# Designing a nanobody against the ribonuclease P protein

The target is the protein component of ribonuclease P from Gammaproteobacteria, part of the enzyme that trims the 5′ ends of precursor tRNAs. The site spans several strands and their neighbouring helices and loops, mixing basic side chains with hydrophobic ones.

Target sequence: MGTVQVRVVLRGLVSSSASFGSERRLTHKSEYDWVFKQPDFRIRRNPCTILARHTSLEFTRLGVIVGKRCARAAVVRNRIKRIIRESFRTEDFEGTLLDIVVIAQPSAATRSTRELSDILRESWRQLSL

Starting nanobody: QVQLQESGGGLVQAGGSLRLSCAASGSTSGIKDMGWYRQAPGKEREFVAGIFWGGIIYYADSVKGRFTISRDNDTVYLQMNSLKPEDTAVYYCAADADDPGRPGYLRRYWGQGTQVTVSS

The two are predicted to dock like this:
């Protein structure tokens, strides 16, 4: 339970709601820029590039970038975003507190939900090492 | 080892344009992502633009619409239009390449920087 406050430890440990509210998202461009400014981790697991930076917040946050070069159709881009967000939502980062940006590569558009989810799960585990 | 060399900096009046170039040399086969950062005197280095594996491009809000990043093999460019005095900074090229010591991770390399000065 380490160095976290008692109330925070219970809530943090329990991340059990598996929620993905606005506080778990990078919602402003400046928050994305902060990660890009000096990422602590830069990981490539095809079809994703993942940048992450330690945060002073009590929880890990996610930002997702899926550009038109990745997929022209908006429905395809939204599907990719949904898969990434759902994978993130159910992951327990075990006390590792990061702001994470996932950048989807073009080949993400042709991956099945299972393939993409498995790749993302491995990536989250790599960040928790 | 990857070495990065920037060029194209200089003095320009507000509203003007410059084109920066950055050539990578050495062990370049592992380079995945390239980008530009800048640092004004007394400020922290800040992200400007990146071009990621697969051609995905991301810009900081402060330069979007005015700057254009592009890449040709191991050379990355930054076309800077409608320059403002607040764009004055040392511009650094960055490249992320496969880290042989940590599979799955990328290692960051930096250029020496090129000065851009925008006068009013």
């Amino acid at each position: 339970m380490g160095t976290v406050q008692v109330r925070v430890v219970l809530r943090g440990l329990v991340s059990s709601s598996a929620s993905f509210g606005s506080e778990r998202r990078l919602t402003h461009k400046s928050e994305y820029d902060w990660v890009f400014k000096q990422p602590d981790f830069r990981i490539r697991r095809n079809p994703c590039t993942i940048l992450a930076r330690h945060t002073s917040l009590e929880f890990t946050r996610l930002g997702v970038i899926v550009g038109k070069r990745c997929a022209r159709a908006a429905v395809v881009r939204n599907r990719i975003k949904r898969i990434i967000r759902e994978s993130f939502r159910t992951e327990d980062f075990e006390g590792t507190l990061l702001d994470i940006v996932v950048i989807a590569q073009p080949s993400a558009a042709t991956r099945s939900t299972r393939e993409l989810s498995d790749i993302l799960r491995e990536s989250w585990r790599q960040l928790s090492l | 080892q990857v070495q990065l060399q920037e060029s194209g900096g200089g003095l320009v009046q507000a509203g003007g344009s410059l084109r920066l170039s950055c050539a990578a040399s050495g062990s370049t086969s592992g380079i995945k992502d390239m980008g530009w950062y800048r640092q004004a005197p007394g400020k922290e280095r800040e992200f400007v633009a990146g071009i990621f594996w697969g051609g995905i491009i991301y810009y900081a809000d402060s330069v979007k619409g005015r700057f254009t990043i592009s890449r040709d093999n191991d050379t990355v460019y930054l076309q800077m239009n409608s320059l403002k005095p607040e764009d004055t900074a040392v511009y650094y090229c960055a490249a992320d390449a496969d880290d042989p010591g940590r599979p799955g991770y990328l290692r960051r390399y930096w250029g020496q920087g090129t000065q851009v000065t925008v006068s009013s």

All structures and binding outcomes here are computer predictions, not measurements. Residues are numbered sequentially along each chain, not by an antibody scheme. Every mutation is made in the binder, and each mutant is compared with its parent, the best design so far.

## 1. CDR1 and CDR3

Problem: Give a verdict on Lys32 to Gln with Tyr105 to Phe: tighter, looser, or the same binding?

Solution: Tighter, by prediction, so this mutant becomes the parent. Binder Lys32 lies against the similarly charged target Arg44, whereas Gln keeps the packing and adds a hydrogen bond. Binder Phe105 gives up a hydrogen bond to the backbone of target Gln126, but adds target Phe41 to its packing against Ile43 and Gln126. Either relieved repulsion or fuller packing could explain the gain.

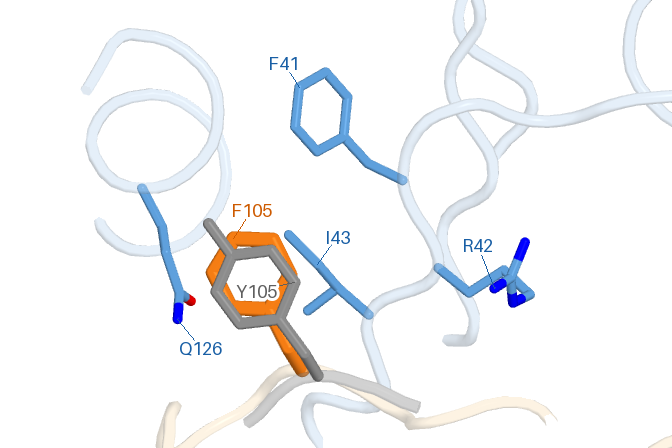
Tyr105 to Phe near target Phe41, Ile43 and Gln126, with the old side chain gray, the new one orange and target residues blue. These views use one predicted model apiece and draw its polar contacts as dashes; the text goes by what most predictions agree on, which may be fewer bonds.

## 2. CDR2 and CDR3

Problem: Is binding lost with Tyr58 to Arg and Arg108 to Phe?

Solution: Yes, predicted binding declines steeply, leaving no reliable pose. The parent's Tyr58 hydrogen-bonds to target Lys29 and Asp33 and packs against Phe36 and Ile65, a patch that may suit Arg poorly. Removing binder Arg108 from beside the positive target Arg42 does not rescue the pair.

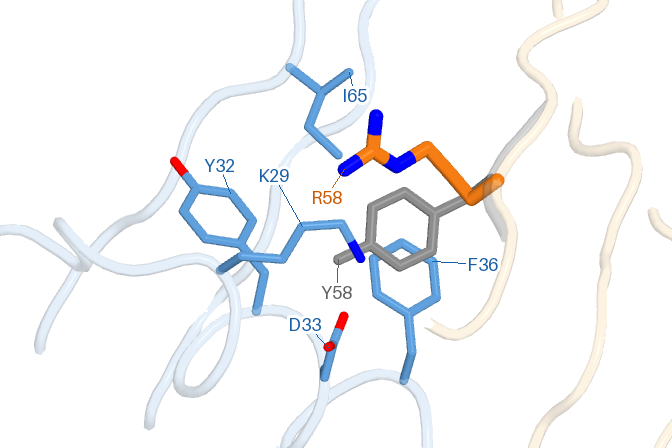
Tyr58 to Arg, overlaid on the parent's pose, with target Lys29, Asp33, Phe36 and Ile65.

## 3. CDR3

Problem: If I introduce Phe105 to Trp and Leu106 to Ile, does binding go down?

Solution: Yes, it is predicted to drop sharply, and the binder's placement becomes uncertain. The parent's Leu106 pairs its backbone with target Arg42 and rests against Arg42 and Arg44. Ile branches closer to the backbone, and Trp may crowd target Phe41 and Ile43, so shape may matter as much as hydrophobicity.

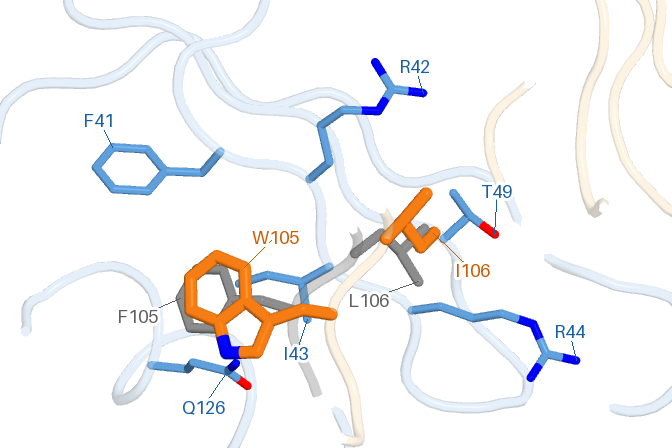
Phe105 to Trp and Leu106 to Ile beside target Phe41, Arg42, Ile43 and Arg44.

## 4. CDR3

Problem: Could Gly104 to Glu and Arg108 to Gly cost the binder some of its grip?

Solution: Yes, the modelled grip loosens greatly, with no dependable pose. Both mutations make the loop less positive, which looks attractive opposite target Arg42 and Arg44. However, binder Gly104 bonds backbone to backbone with target Arg44, and a side chain may disturb that fit. Gly108 also cannot supply the old packing against target Arg42.

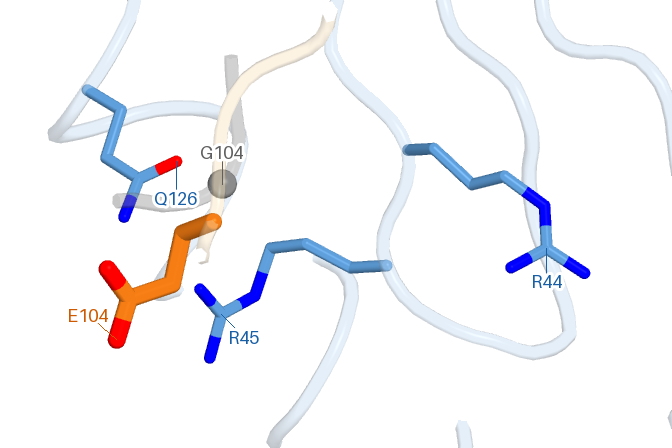
Gly104 to Glu near target Arg44, Arg45 and Gln126.

## 5. CDR3

Problem: Does the mutant with Asp98 to Gln and Leu106 to Tyr bind more tightly than the parent?

Solution: No, predicted binding is far weaker, and no convincing pose emerges. The parent's Asp98 only grazes target Arg44, while its Leu106 sits directly on the target strand. The bulkier Tyr is therefore the likelier cause, though lost negative charge may contribute.

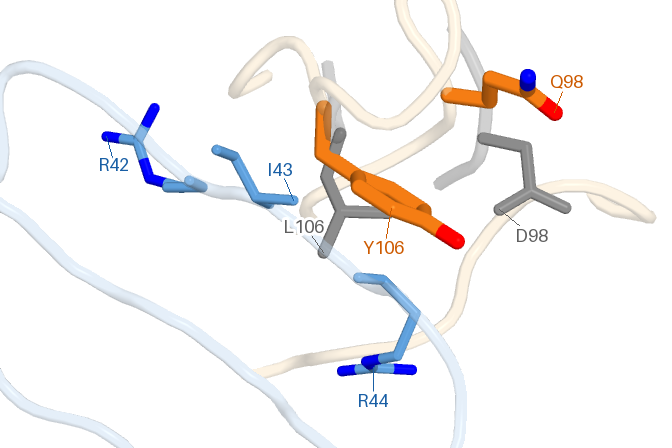
Leu106 to Tyr and Asp98 to Gln with target Arg42, Ile43 and Arg44.

## 6. CDR2

Problem: What is the verdict on Gly55 to Arg: tighter, looser, or the same?

Solution: Much tighter in the prediction, and Arg55 is carried forward. The local contacts do not explain this, since a backbone hydrogen bond to target Arg69 gives way to two neighbouring positive charges. Elsewhere, binder Asp33 gains a salt bridge with target Arg44, and binder Ile56 packs against target Gln105. The benefit may come from a shift in how the binder sits.

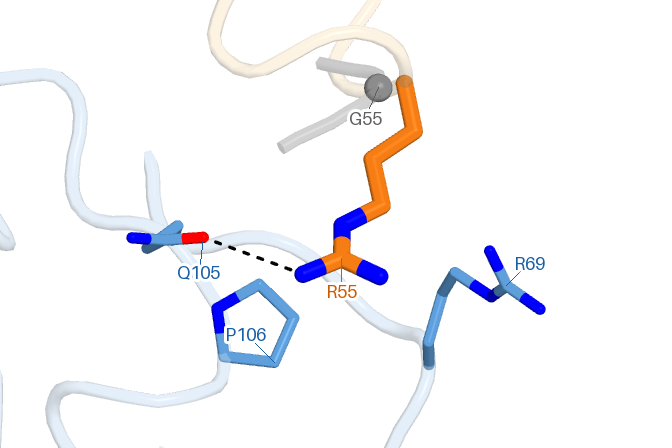
Gly55 to Arg near target Arg69, Gln105 and Pro106.

## 7. CDR3

Problem: Is binding lost with Gly104 to Trp and Phe105 to Asp?

Solution: Yes, computed binding falls heavily, without a trustworthy pose. Trp adds great bulk where the binder's backbone meets target Arg44, and Asp puts a charge where a ring lay against target Phe41 and Ile43. Either could be disruptive.

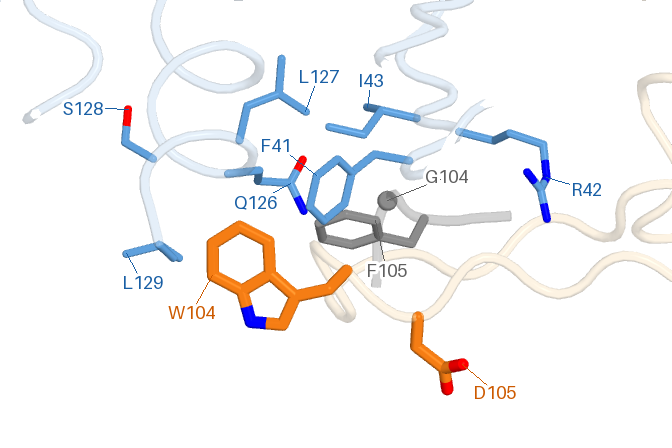
Gly104 to Trp and Phe105 to Asp, overlaid on the parent's pose, near target Phe41, Ile43 and Gln126.

## 8. CDR2

Problem: If I introduce Trp53 to Gln and Tyr58 to Asn, does binding go down?

Solution: Yes, it drops a long way in the model, which cannot place the binder with confidence. The parent's Trp53 covers target Arg44, Asn46, Pro47, Cys48 and Gln105, and hydrogen-bonds to Thr49 and the Ile103 backbone. Amides can form hydrogen bonds too, but probably cannot replace the broad surfaces of these two aromatic residues.

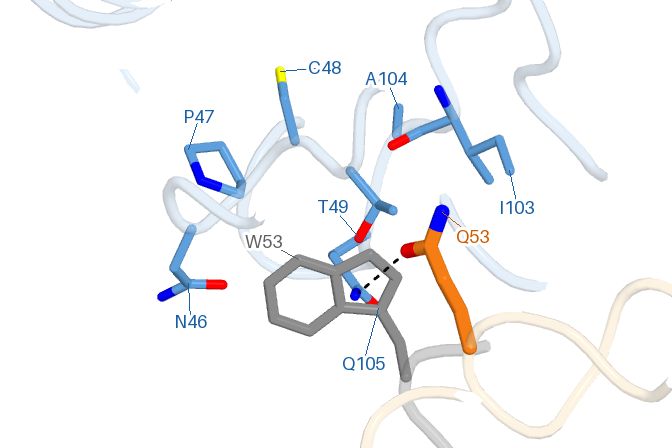
Trp53 to Gln among target Asn46, Pro47, Cys48, Thr49 and Gln105.

## 9. CDR3

Problem: Could Phe105 to Ser and Leu106 to Asp weaken the binder's grip?

Solution: Yes, the predicted grip loosens. Binder Ser105 hydrogen-bonds to target Gln126 but loses the ring's packing. Binder Asp106 keeps the backbone bond to target Arg42 and forms a salt bridge with Arg44. Farther away, binder Gln32 loses its hydrogen bond to target Arg44, and binder Asp61 its salt bridge with target Lys29. The new polar contacts apparently fail to cover these losses.

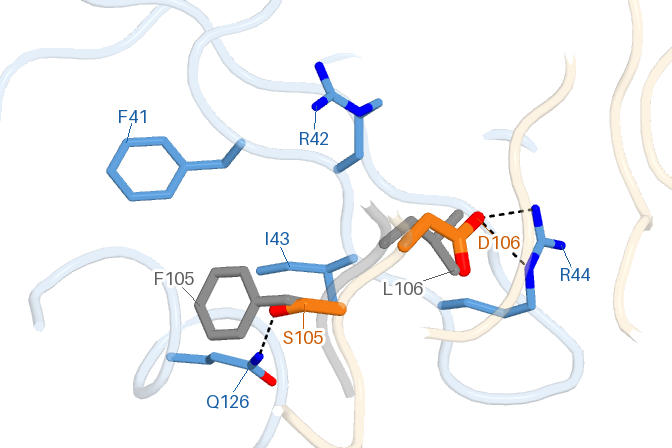
Phe105 to Ser and Leu106 to Asp with target Phe41, Arg42, Arg44 and Gln126.

## 10. CDR2

Problem: Does the mutant with Arg55 to Lys and Tyr58 to Phe bind more tightly than the parent?

Solution: No, it is predicted to bind far more weakly. Binder Phe58 still packs in the same patch, but without a hydroxyl it loses the hydrogen bonds to target Lys29 and Asp33. Binder Lys55 lies against target Pro106, and the salt bridge to target Arg44 passes from binder Asp33 to Asp98. The hydroxyl looks valuable, although this pair does not isolate it.

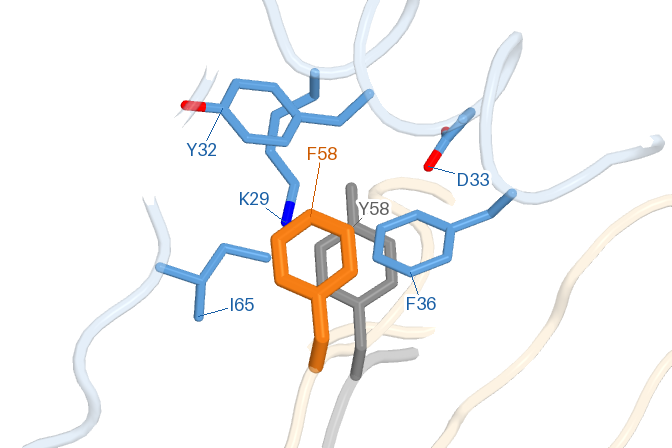
Tyr58 to Phe with target Lys29, Tyr32, Asp33, Phe36 and Ile65.

## 11. CDR2

Problem: Give a verdict on Phe52 to Tyr with Trp53 to Phe: tighter, looser, or the same?

Solution: Tighter, as modelled, and both mutations enter the parent. Binder Tyr52 keeps target Phe36 and Ile103 but loses Leu51. Binder Phe53 gives up Trp's hydrogen bonds while packing against target Arg44, Pro47, Cys48, Thr49 and Gln105. Binder Leu106 also gains contact with target Ile43. The smaller ring may seat better, but the credit belongs to the pair.

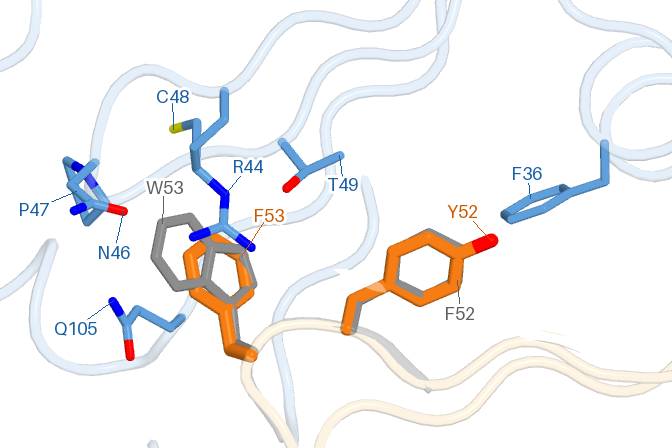
Trp53 to Phe and Phe52 to Tyr with target Phe36, Arg44, Pro47, Thr49 and Gln105.

## 12. CDR2

Problem: Is binding lost with Phe53 to Ser and Arg55 to Gly?

Solution: Yes, predicted binding declines markedly. Of the ring's partners, binder Ser53 retains only target Gln105. Binder Gly55 recovers its backbone bond to target Arg69, but binder Asp33 loses its bonds to target Arg44 and Thr49. Removing the ring and undoing an earlier gain probably both hurt.

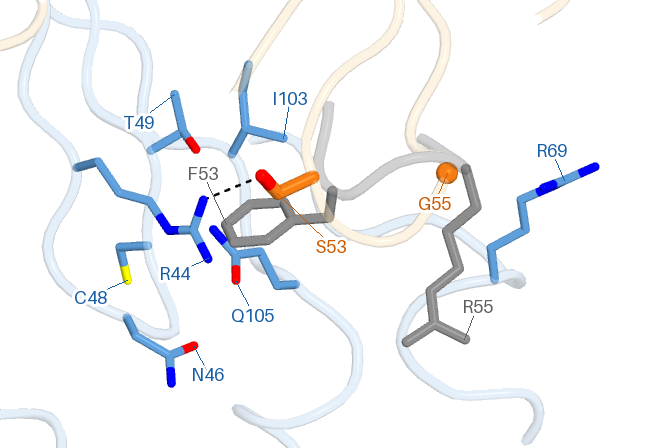
Phe53 to Ser and Arg55 to Gly near target Arg44, Thr49, Arg69 and Gln105.

## 13. CDR2 and CDR3

Problem: If I introduce Arg55 to Glu and Pro103 to Asn, does binding go down?

Solution: No, it holds about steady in the prediction, so the parent stays. Binder Glu55 forms a salt bridge with target Arg69, which Arg55 only brushes, while binder Ile56 loses contact with target Gln105. Binder Asn103 preserves Pro's backbone bond to target Gln126. Since the reversal is tolerated here, positive charge is unlikely to explain the earlier gain at position 55.

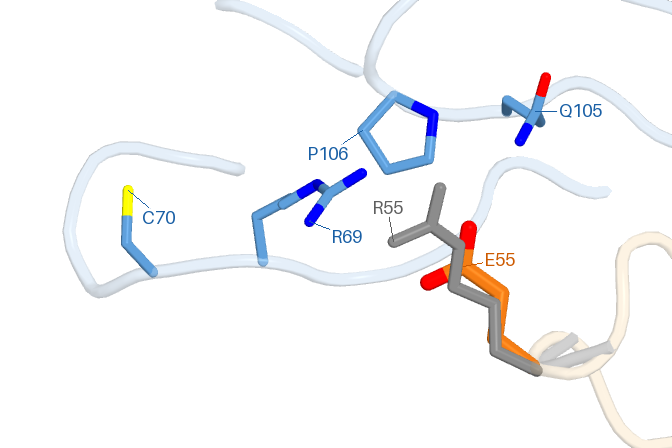
Arg55 to Glu near target Arg69, Gln105 and Pro106.

## 14. CDR2 and CDR3

Problem: Could Tyr58 to Leu and Arg102 to Val cost the binder some of its grip?

Solution: Yes, the computed grip loosens severely, and the pose becomes unreliable. The parent's Arg102 has no lasting target contact, so suspicion falls on position 58. Leu has neither the ring that lies against target Tyr32 and Phe36 nor the hydroxyl to bond with target Asp33.

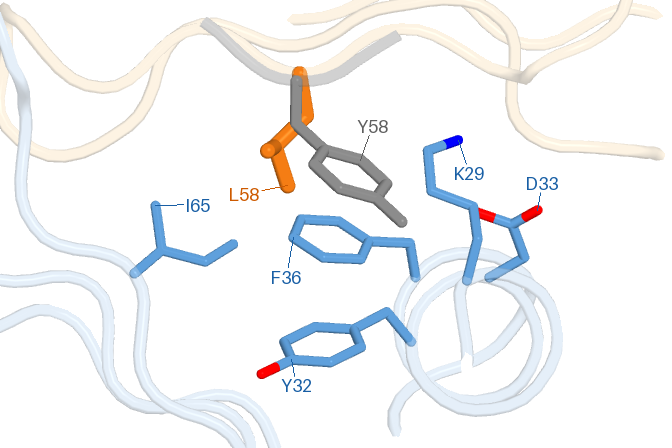
Tyr58 to Leu, overlaid on the parent's pose, with target Tyr32, Asp33, Phe36 and Ile65.

## 15. CDR2 and CDR3

Problem: Does the mutant with Ile56 to Trp and Leu106 to Arg bind more tightly than the parent?

Solution: No, expected binding is much weaker, with no credible pose. The parent's Ile56 fits against target Gly67, Ile103 and Gln105, where Trp may be too large. Binder Arg106 would also bring positive charge close to target Arg42 and Arg44.

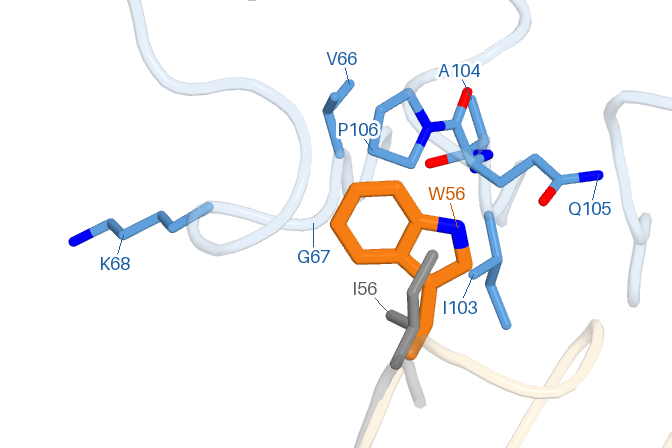
Ile56 to Trp, overlaid on the parent's pose, near target Gly67, Ile103 and Gln105.

## What this target wants from a binder

The best design is mutant 11, which carries Lys32 to Gln, Phe52 to Tyr, Trp53 to Phe, Gly55 to Arg and Tyr105 to Phe. It has a confidently modelled interface and is predicted to bind far better than the starting nanobody.

Final sequence: QVQLQESGGGLVQAGGSLRLSCAASGSTSGIQDMGWYRQAPGKEREFVAGIYFGRIIYYADSVKGRFTISRDNDTVYLQMNSLKPEDTAVYYCAADADDPGRPGFLRRYWGQGTQVTVSS

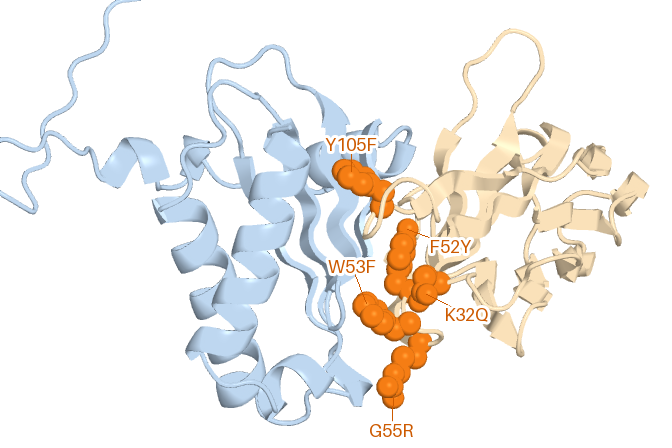
The final complex, with the target pale blue, the binder pale orange and the mutated side chains as orange spheres.

In CDR2, the predictions favor aromatic rings at 52 and 53, a compact Ile56, and Tyr58 with both its ring and its hydroxyl. Position 55 does better with Arg than Gly, and Glu is tolerated alongside Asn103. In CDR3, they favor Gly104, Phe105 and Leu106, which lie along the target strand from Phe41 to Arg44.

Around this core, the favored design meets the target's positive charges with polar or acidic partners. Binder Gln32 and Asp33 engage target Arg44, and binder Glu44, Asp61 and Asp96 pair with target Lys37, Lys29 and Arg42, respectively.

The predictions argue against replacing binder Gly104, Leu106 or Tyr58, enlarging Ile56, or trading rings for small polar side chains. Those warnings rest on paired mutations, so the blame on any single position remains an inference.